# Reading mutations in a minibinder against a YlbF family regulator

The target was a YlbF family regulator from Eubacteriales. Its binding site was a helical surface where hydrophobic side chains lay among polar and charged ones.

Target sequence: MMDEGKLSIPFFPDTEDIRQGTKKLTDMICHTEDYKCYQKDLTVLKEQEELYRKFKEFRGKSLYLQLEKGQEQYFEKIESLHSEYKDVLTEPVVVDFLSAEQRMCKLMRLVYDGIAENIKLDLSYMDEL

Starting minibinder, 63 residues: REKLKEYFNRFVAAVEADDDELFDRIEAEFREEFGDLGDEDARMSLMAVNEIRQNHFLKHYPL

The predicted pose of the binder on its target:
């Protein structure tokens, strides 16, 4: 509601419009079935406290292996880790959560890809190395 | 087992290259070879590379 006229310097920063657009986008994402399923399956998993603790332990170890430099025998190490946590990873609650998480990440990749396609930044300097 | 390791290395390379189209093509080949994931070892292997893909994505685009 801008009811003055005239000689005042307009200062509506474009960033406020961008923030409102971001809010609308995130509201749309949070109303998807993918997001609702993710939150529901996460809640069910957390209710099984010991299972959730072991699952987080697995996730931390998996991430550590992925970030480790000089990945000799990476396949064998991942295979061994999954075998160690097979009882956790085959629980229906964990399987359901991982499936929901994959769908959420797929949705988020679509969002970021859409942004990148429509807002072209020149990153060609990274190819000069 | 040697096939699973070969596919694993191909999947990881696609993730590190940020090549989603290549990843999806490798997955289609994988599902055809292993009976649309009828094999438990194949299911676990695909679970592993999808986790690697998700961690790579979240590292570059934290939510």
């Amino acid at each position: 509601m801008m009811d003055e006229g005239k000689l005042s310097i307009p200062f509506f920063p474009d960033t406020e419009d961008i923030r409102q657009g971001t809010k609308k986008l995130t509201d749309m994402i949070c109303h998807t079935e993918d997001y609702k399923c993710y939150q529901k399956d996460l809640t069910v998993l957390k209710e099984q406290e010991e299972l959730y603790r072991k699952f987080k332990e697995f996730r931390g170890k998996s991430l550590y292996l992925q970030l480790e430099k000089g990945q000799e025998q990476y396949f064998e190490k991942i295979e061994s880790l999954h075998s160690e946590y097979k009882d956790v990873l085959t629980e229906p609650v964990v399987v359901d959560f991982l499936s929901a998480e994959q769908r959420m990440c797929k949705l988020m990749r679509l969002v970021y890809d859409g942004i990148a396609e429509n807002i072209k930044l020149d990153l060609s300097y990274m190819d000069e190395l | 087992r040697e096939k699973l390791k070969e596919y694993f290395n191909r999947f990881v390379a696609a993730v590190e290259a940020d090549d989603d189209e290549l990843f999806d093509r490798i997955e289609a080949e994988f599902r055809e070879e292993f009976g649309d994931l009828g094999d438990e070892d194949a299911r676990m292997s695909l679970m592993a590379v999808n986790e690697i893909r998700q961690n790579h994505f979240l590292k570059h685009y934290p939510l």

All structures here were computed, and every effect on binding is a prediction drawn from them, not a measurement. Each candidate was made from, and compared with, the best design so far, called the incumbent.

## 1. Tyr61→Thr

Tyr61→Thr was predicted to leave binding about the same. In the binder's terminal loop, the smaller threonine still lay against target Tyr112, suggesting that this contact did not require a ring. The starting design remained the incumbent.

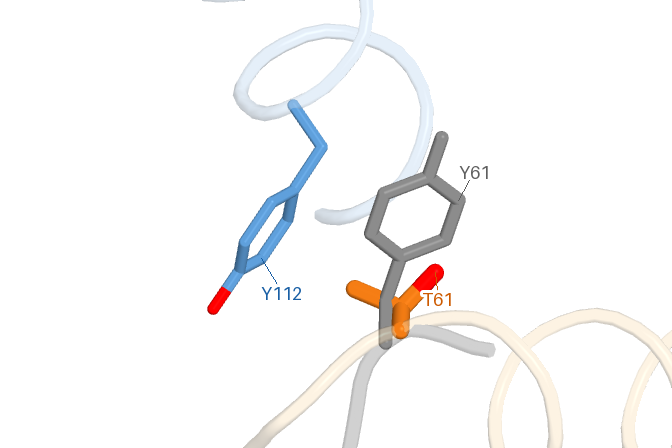
Tyr61→Thr beside target Tyr112, with the old side chain gray, the new one orange and target residues blue. Here and below, any dashes link polar atoms that lie close in one sampled model; the text follows the consensus of the predictions, so the two can differ.

## 2. Tyr61→Val

With Tyr61→Val, the modelled interaction hardly changed, and the mutation was not kept. Valine, shaped like threonine but lacking its hydroxyl, also preserved the contact with target Tyr112.

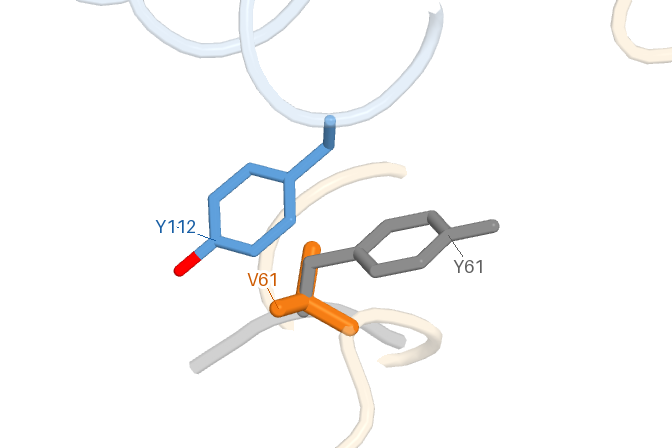
Tyr61→Val next to target Tyr112.

## 3. Phe57→Val

The Phe57→Val candidate was predicted to bind worse and was dropped. From helix 3, phenylalanine had spanned target Met108, Arg109 and Tyr112, whereas valine reached only Arg109. The short branch probably left hydrophobic surface uncovered.

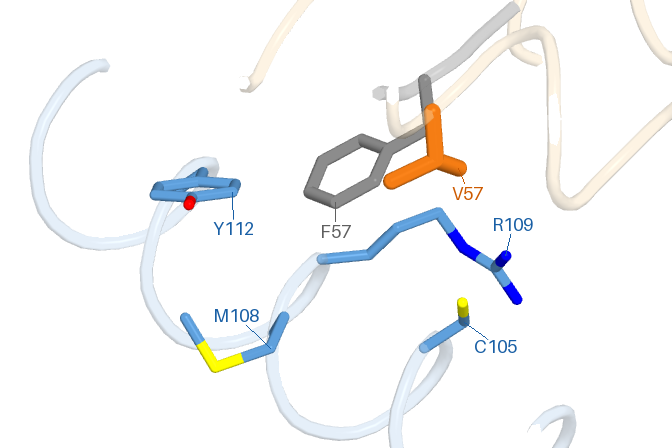
Phe57→Val among target Cys105, Met108, Arg109 and Tyr112.

## 4. Phe8→Met and Arg53→Asp

Together, Phe8→Met and Arg53→Asp were predicted to impair binding severely. In the incumbent, Phe8 of helix 1 nestled against target Tyr74, Phe75 and Ile78, while Arg53 of helix 3 leaned on target Arg109 despite their shared positive charge. Aspartate might seem a better partner for arginine, but this rejected candidate could not be placed reliably on the target, leaving its contacts unknown.

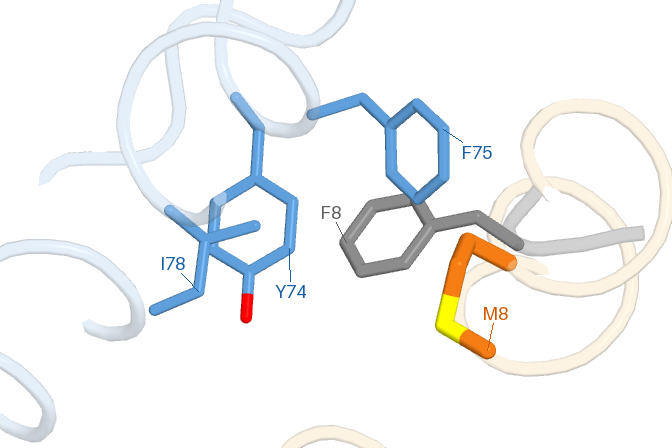
Phe8→Met with target Tyr74, Phe75 and Ile78.

## 5. His56→Thr

His56→Thr made little difference to predicted binding. The histidine on helix 3 had only grazed target Gln66, and threonine formed a hydrogen bond to it. However, binder Asn55 stopped packing against that glutamine, so gains and losses may have cancelled. The incumbent stayed.

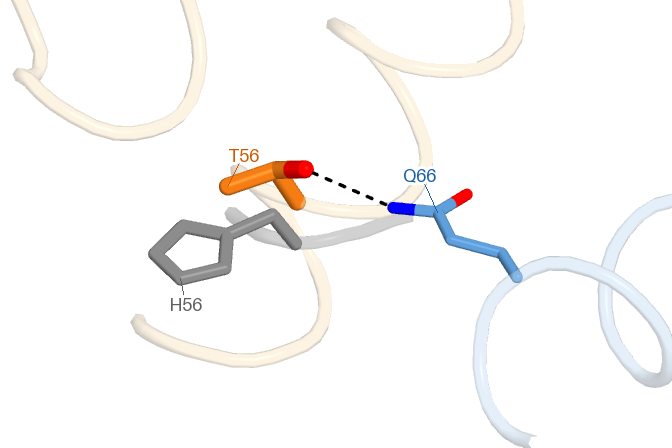
His56→Thr near target Gln66.

## 6. Phe8→Met

On its own, Phe8→Met was predicted to weaken binding and was discarded. Again no dependable bound arrangement emerged, though flexible methionine plausibly suited target Tyr74, Phe75 and Ile78 less well than a rigid ring. The milder loss than in candidate 4 suggested that Arg53→Asp had added harm there.

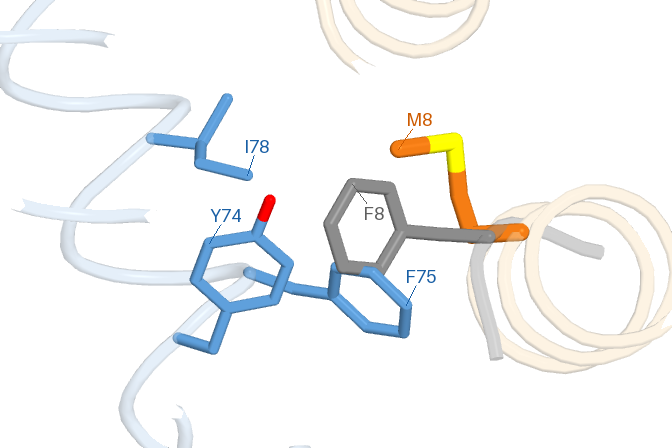
Phe8→Met beside target Tyr74, Phe75 and Ile78.

## 7. Gln54→Tyr and Lys59→Leu

With Gln54→Tyr and Lys59→Leu, both in helix 3, the modelled interaction got much stronger, and this candidate became the incumbent. Glutamine had touched target Gln102 and Cys105 and hydrogen-bonded to the Gln102 backbone. Tyrosine gave up Gln102, kept Cys105 and reached target Arg59 and Glu101. Leucine retained lysine's contact with target Leu67 and added target Leu63.

A broad ring can rest on the carbon portions of charged side chains, and leucine suits hydrophobic neighbours. Either or both could have supplied the gain, since neither mutation was tried alone.

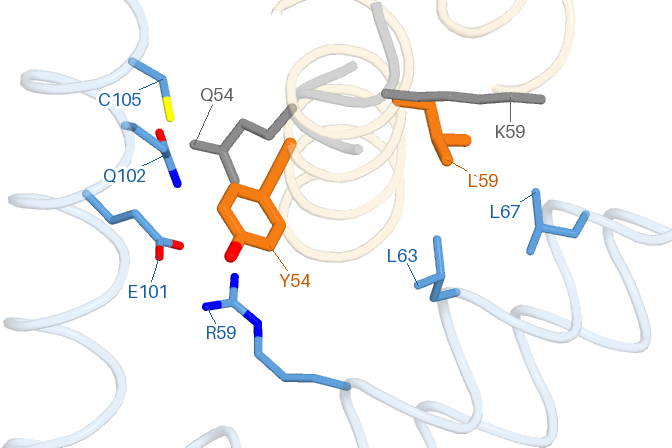
Gln54→Tyr and Lys59→Leu with target Arg59, Leu63, Leu67, Glu101, Gln102 and Cys105.

## 8. Asp20→Val and Asn50→Tyr

The candidate carrying Asp20→Val and Asn50→Tyr was predicted to bind about as well as the new incumbent and was not adopted. On helix 2, valine gave up aspartate's salt bridge to target Arg109. On helix 3, Tyr50 kept the packing against target Gln102 and added a backbone hydrogen bond, perhaps offsetting that loss.

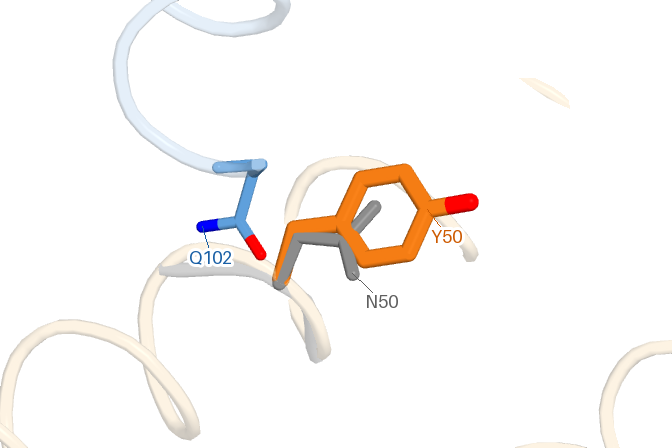
Asn50→Tyr alongside target Gln102.

## 9. Leu63→Arg

Predicted binding held steady with Leu63→Arg at the binder's C-terminus, so the incumbent stood. Leucine had merely brushed target Met108 and Tyr112, and arginine only skimmed Tyr112. So loosely engaged a position probably had little to lose.

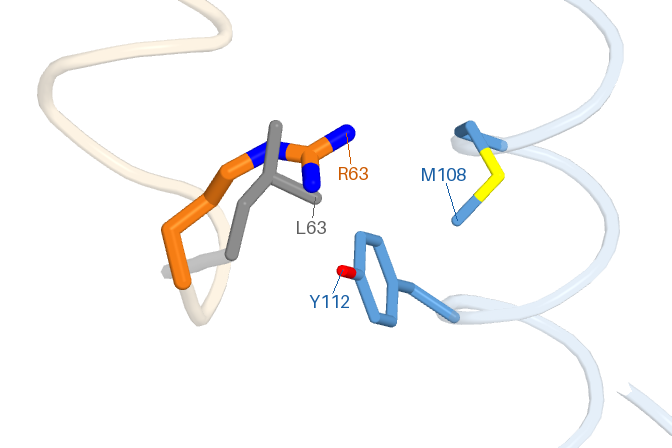
Binder Leu63→Arg near target Met108 and Tyr112.

## 10. Arg53→Pro and Asn55→His

Arg53→Pro with Asn55→His was predicted to weaken binding greatly, and neither was kept. Binder Arg53 had rested on target Arg109, while Asn55 had hydrogen-bonded to target Ser62 and Gln66. The new complex was too uncertain to interpret. Proline, lacking a backbone amide hydrogen, may have disrupted helix 3, and histidine may have fitted poorly in asparagine's place.

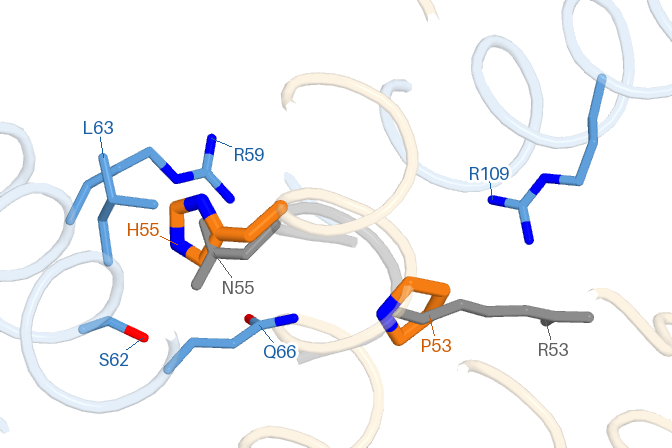
Arg53→Pro and Asn55→His with target Arg59, Ser62, Leu63, Gln66 and Arg109.

## 11. Leu58→Ile

Leu58→Ile was predicted to improve binding, and it joined Tyr54 and Leu59 in the incumbent. Neither side chain at this helix 3 position touched the target consistently. Elsewhere, binder Glu40 lost its packing against target Lys86 but kept their salt bridge. The contacts did not explain the gain.

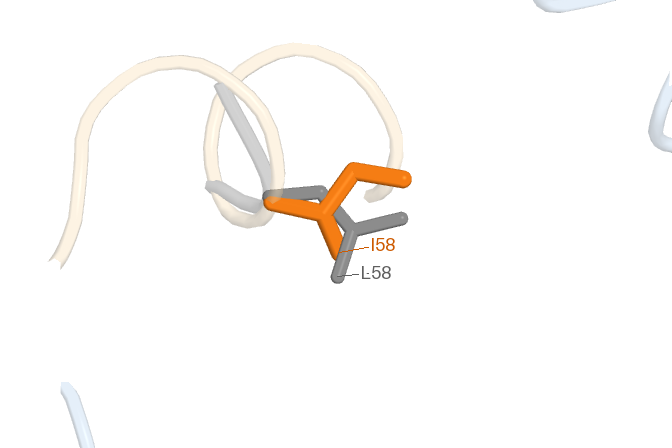
Leu58→Ile, with no target residue near enough to be drawn.

## 12. Tyr61→Ile

The modelled interaction got weaker with Tyr61→Ile, so tyrosine stayed. In this incumbent, its ring lay against target Arg109 as well as Tyr112. Isoleucine kept only Tyr112, and binder Pro62 lost its backbone hydrogen bond to that residue. The loop had been less engaged in the starting design, which may explain why threonine and valine were tolerated there.

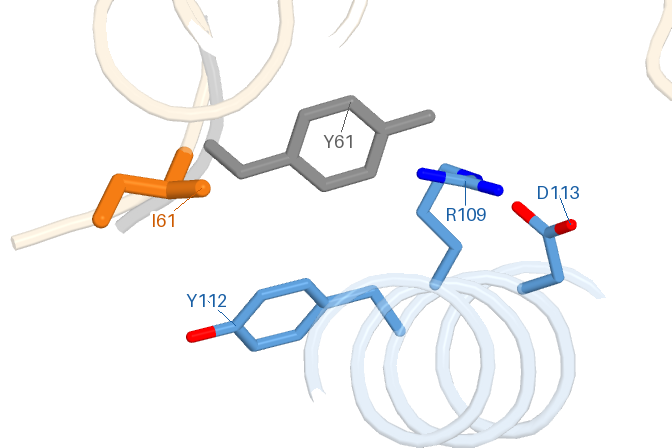
Tyr61→Ile beside target Arg109, Tyr112 and Asp113.

## 13. Glu16→Tyr and Tyr54→His

Combining Glu16→Tyr and Tyr54→His was predicted to impair binding, and both were set aside. Position 16 on helix 1, previously without a stable contact, gained a hydrogen bond to target Gln66. His54 hydrogen-bonded to target Arg59 and still touched Glu101, but no longer packed against Cys105. That lost packing may have outweighed the new polar contacts.

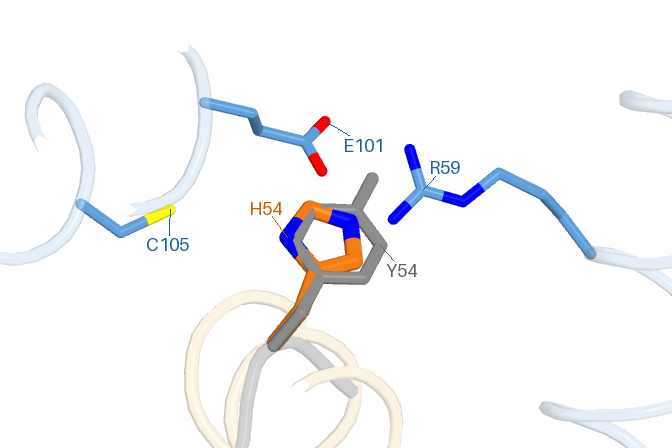
Tyr54→His among target Arg59, Glu101 and Cys105.

## 14. Ile52→Val and Tyr61→Val

Ile52→Val plus Tyr61→Val gave a candidate predicted to bind worse, leaving the incumbent in place. On helix 3, Val52 kept its backbone hydrogen bond and packing with target Gln66 but fell short of Tyr74. Val61 lost target Arg109. Both mutations trimmed packing, and their effects could not be separated.

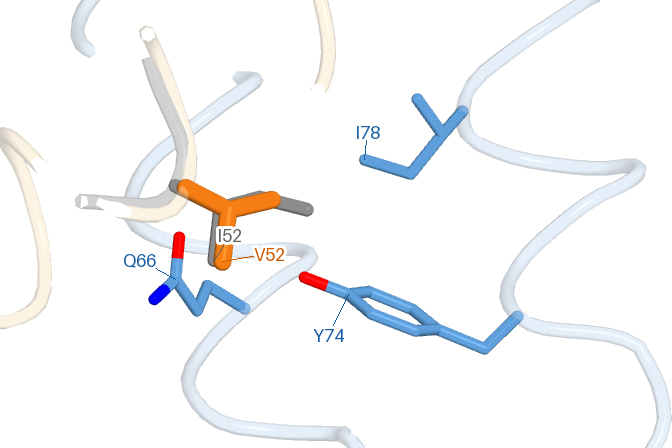
Ile52→Val with target Gln66, Tyr74 and Ile78.

## 15. Phe8→Val and Glu51→Phe

After Phe8→Val and Glu51→Phe, the modelled interaction got far weaker, and the pair was rejected. Val8 retained target Phe75 but lost Tyr74 and Ile78, and binder Ile52 also lost Tyr74. On helix 3, Phe51 spread across target Phe58, Arg59, His82, Leu89 and Leu98, at the cost of glutamate's salt bridge to Arg59. The wider packing apparently could not make up for these losses.

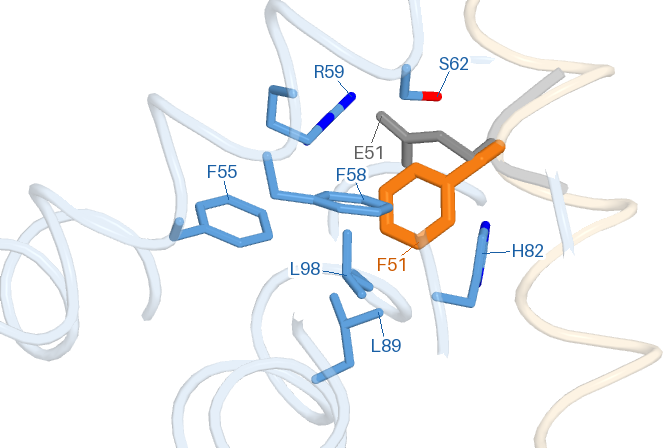
Glu51→Phe amid target Phe58, Arg59, His82, Leu89 and Leu98.

## 16. Ala48→Ser and Tyr54→Arg

Ala48→Ser and Tyr54→Arg were jointly predicted to weaken binding and went no further. Serine on helix 3 touched target His82 as alanine had. Arg54 formed a salt bridge with target Glu101, but brought positive charge near target Arg59 and lost Cys105. Binder Pro62 also let go of target Tyr112. Repulsion and reduced packing may have cost more than the bridge returned.

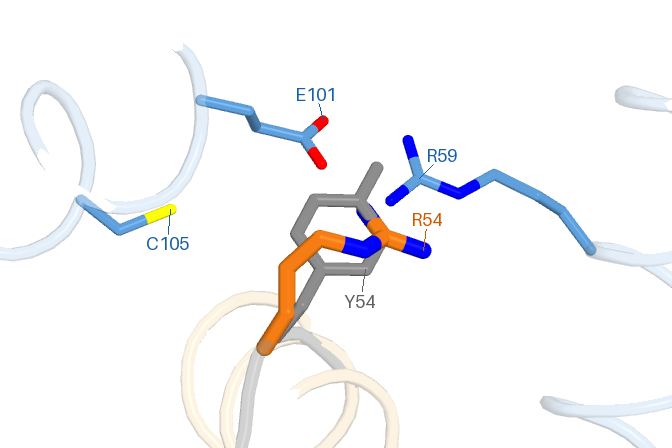
Tyr54→Arg near target Arg59, Glu101 and Cys105.

## 17. Phe8→Tyr and Glu51→Tyr

The candidate with Phe8→Tyr and Glu51→Tyr was predicted to bind far worse and was dropped. Tyr8 kept target Tyr74 and Phe75 but lost Ile78, perhaps because its hydroxyl suited the patch poorly. Tyr51 reached target Phe55, Leu89 and Leu98 but could not form the salt bridge to Arg59. As in candidate 15, both positions changed, so neither could be blamed alone.

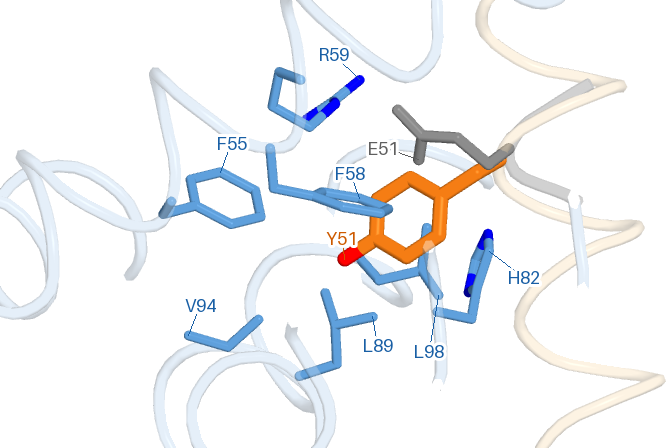
Glu51→Tyr amid target Phe55, Phe58, Arg59, Leu89 and Leu98.

## 18. Ile52→Arg and Asn55→Ser

Pairing Ile52→Arg with Asn55→Ser was predicted to impair binding sharply, and the incumbent held. Arg52 still touched target Gln66 and Tyr74, but traded the backbone hydrogen bond with Gln66 for a hydrogen bond to Tyr74. Ser55 kept a hydrogen bond to target Gln66 while losing the one to Ser62 and the packing against target Leu63 and Gln66. Serine was probably too short, and arginine may have been ill suited to a hydrophobic position.

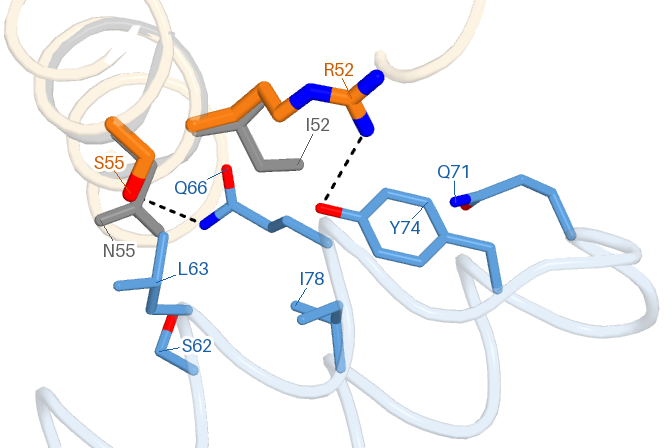
Ile52→Arg and Asn55→Ser with target Ser62, Leu63, Gln66 and Tyr74.

## The final design and what the target favors

Candidate 11 was the best overall. Carrying Gln54→Tyr, Leu58→Ile and Lys59→Leu, it was predicted to bind far better than the starting design, with a confidently modelled interface.

Final sequence: REKLKEYFNRFVAAVEADDDELFDRIEAEFREEFGDLGDEDARMSLMAVNEIRYNHFILHYPL

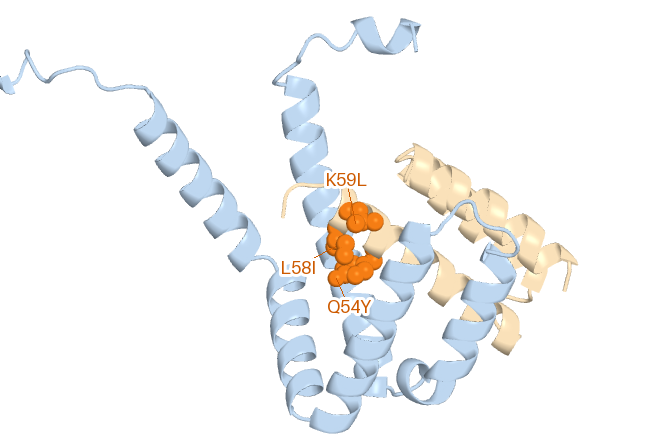
The whole final complex, with the target pale blue, the binder pale orange and the side chains that differ from the start as orange spheres.

The predictions favor an interface carried by binder helix 3, with large side chains covering the target's helices. These include Phe57 against target Met108, Arg109 and Tyr112, Ile52 against target Tyr74, and Leu59 against target Leu63 and Leu67. At binder position 54, only tyrosine among the residues tried spanned target Arg59, Glu101 and Cys105. Isoleucine is preferred to leucine at 58, for reasons that remained unclear.

Outside that helix, the models favor Phe8 on the patch formed by target Tyr74, Phe75 and Ile78, and Tyr61 when it can reach target Arg109 as well as Tyr112. They also support keeping matched polar partners: binder Glu51 with target Arg59, and binder Asn55 with target Ser62 and Gln66. The evidence for binder positions 51, 52, 54, 55 and 59 came only from paired mutations and is less certain.

The predictions argue against shrinking the hydrophobic anchors, putting proline inside helix 3, placing positive charge beside target Arg59, or trading the salt bridge to that arginine for aromatic bulk.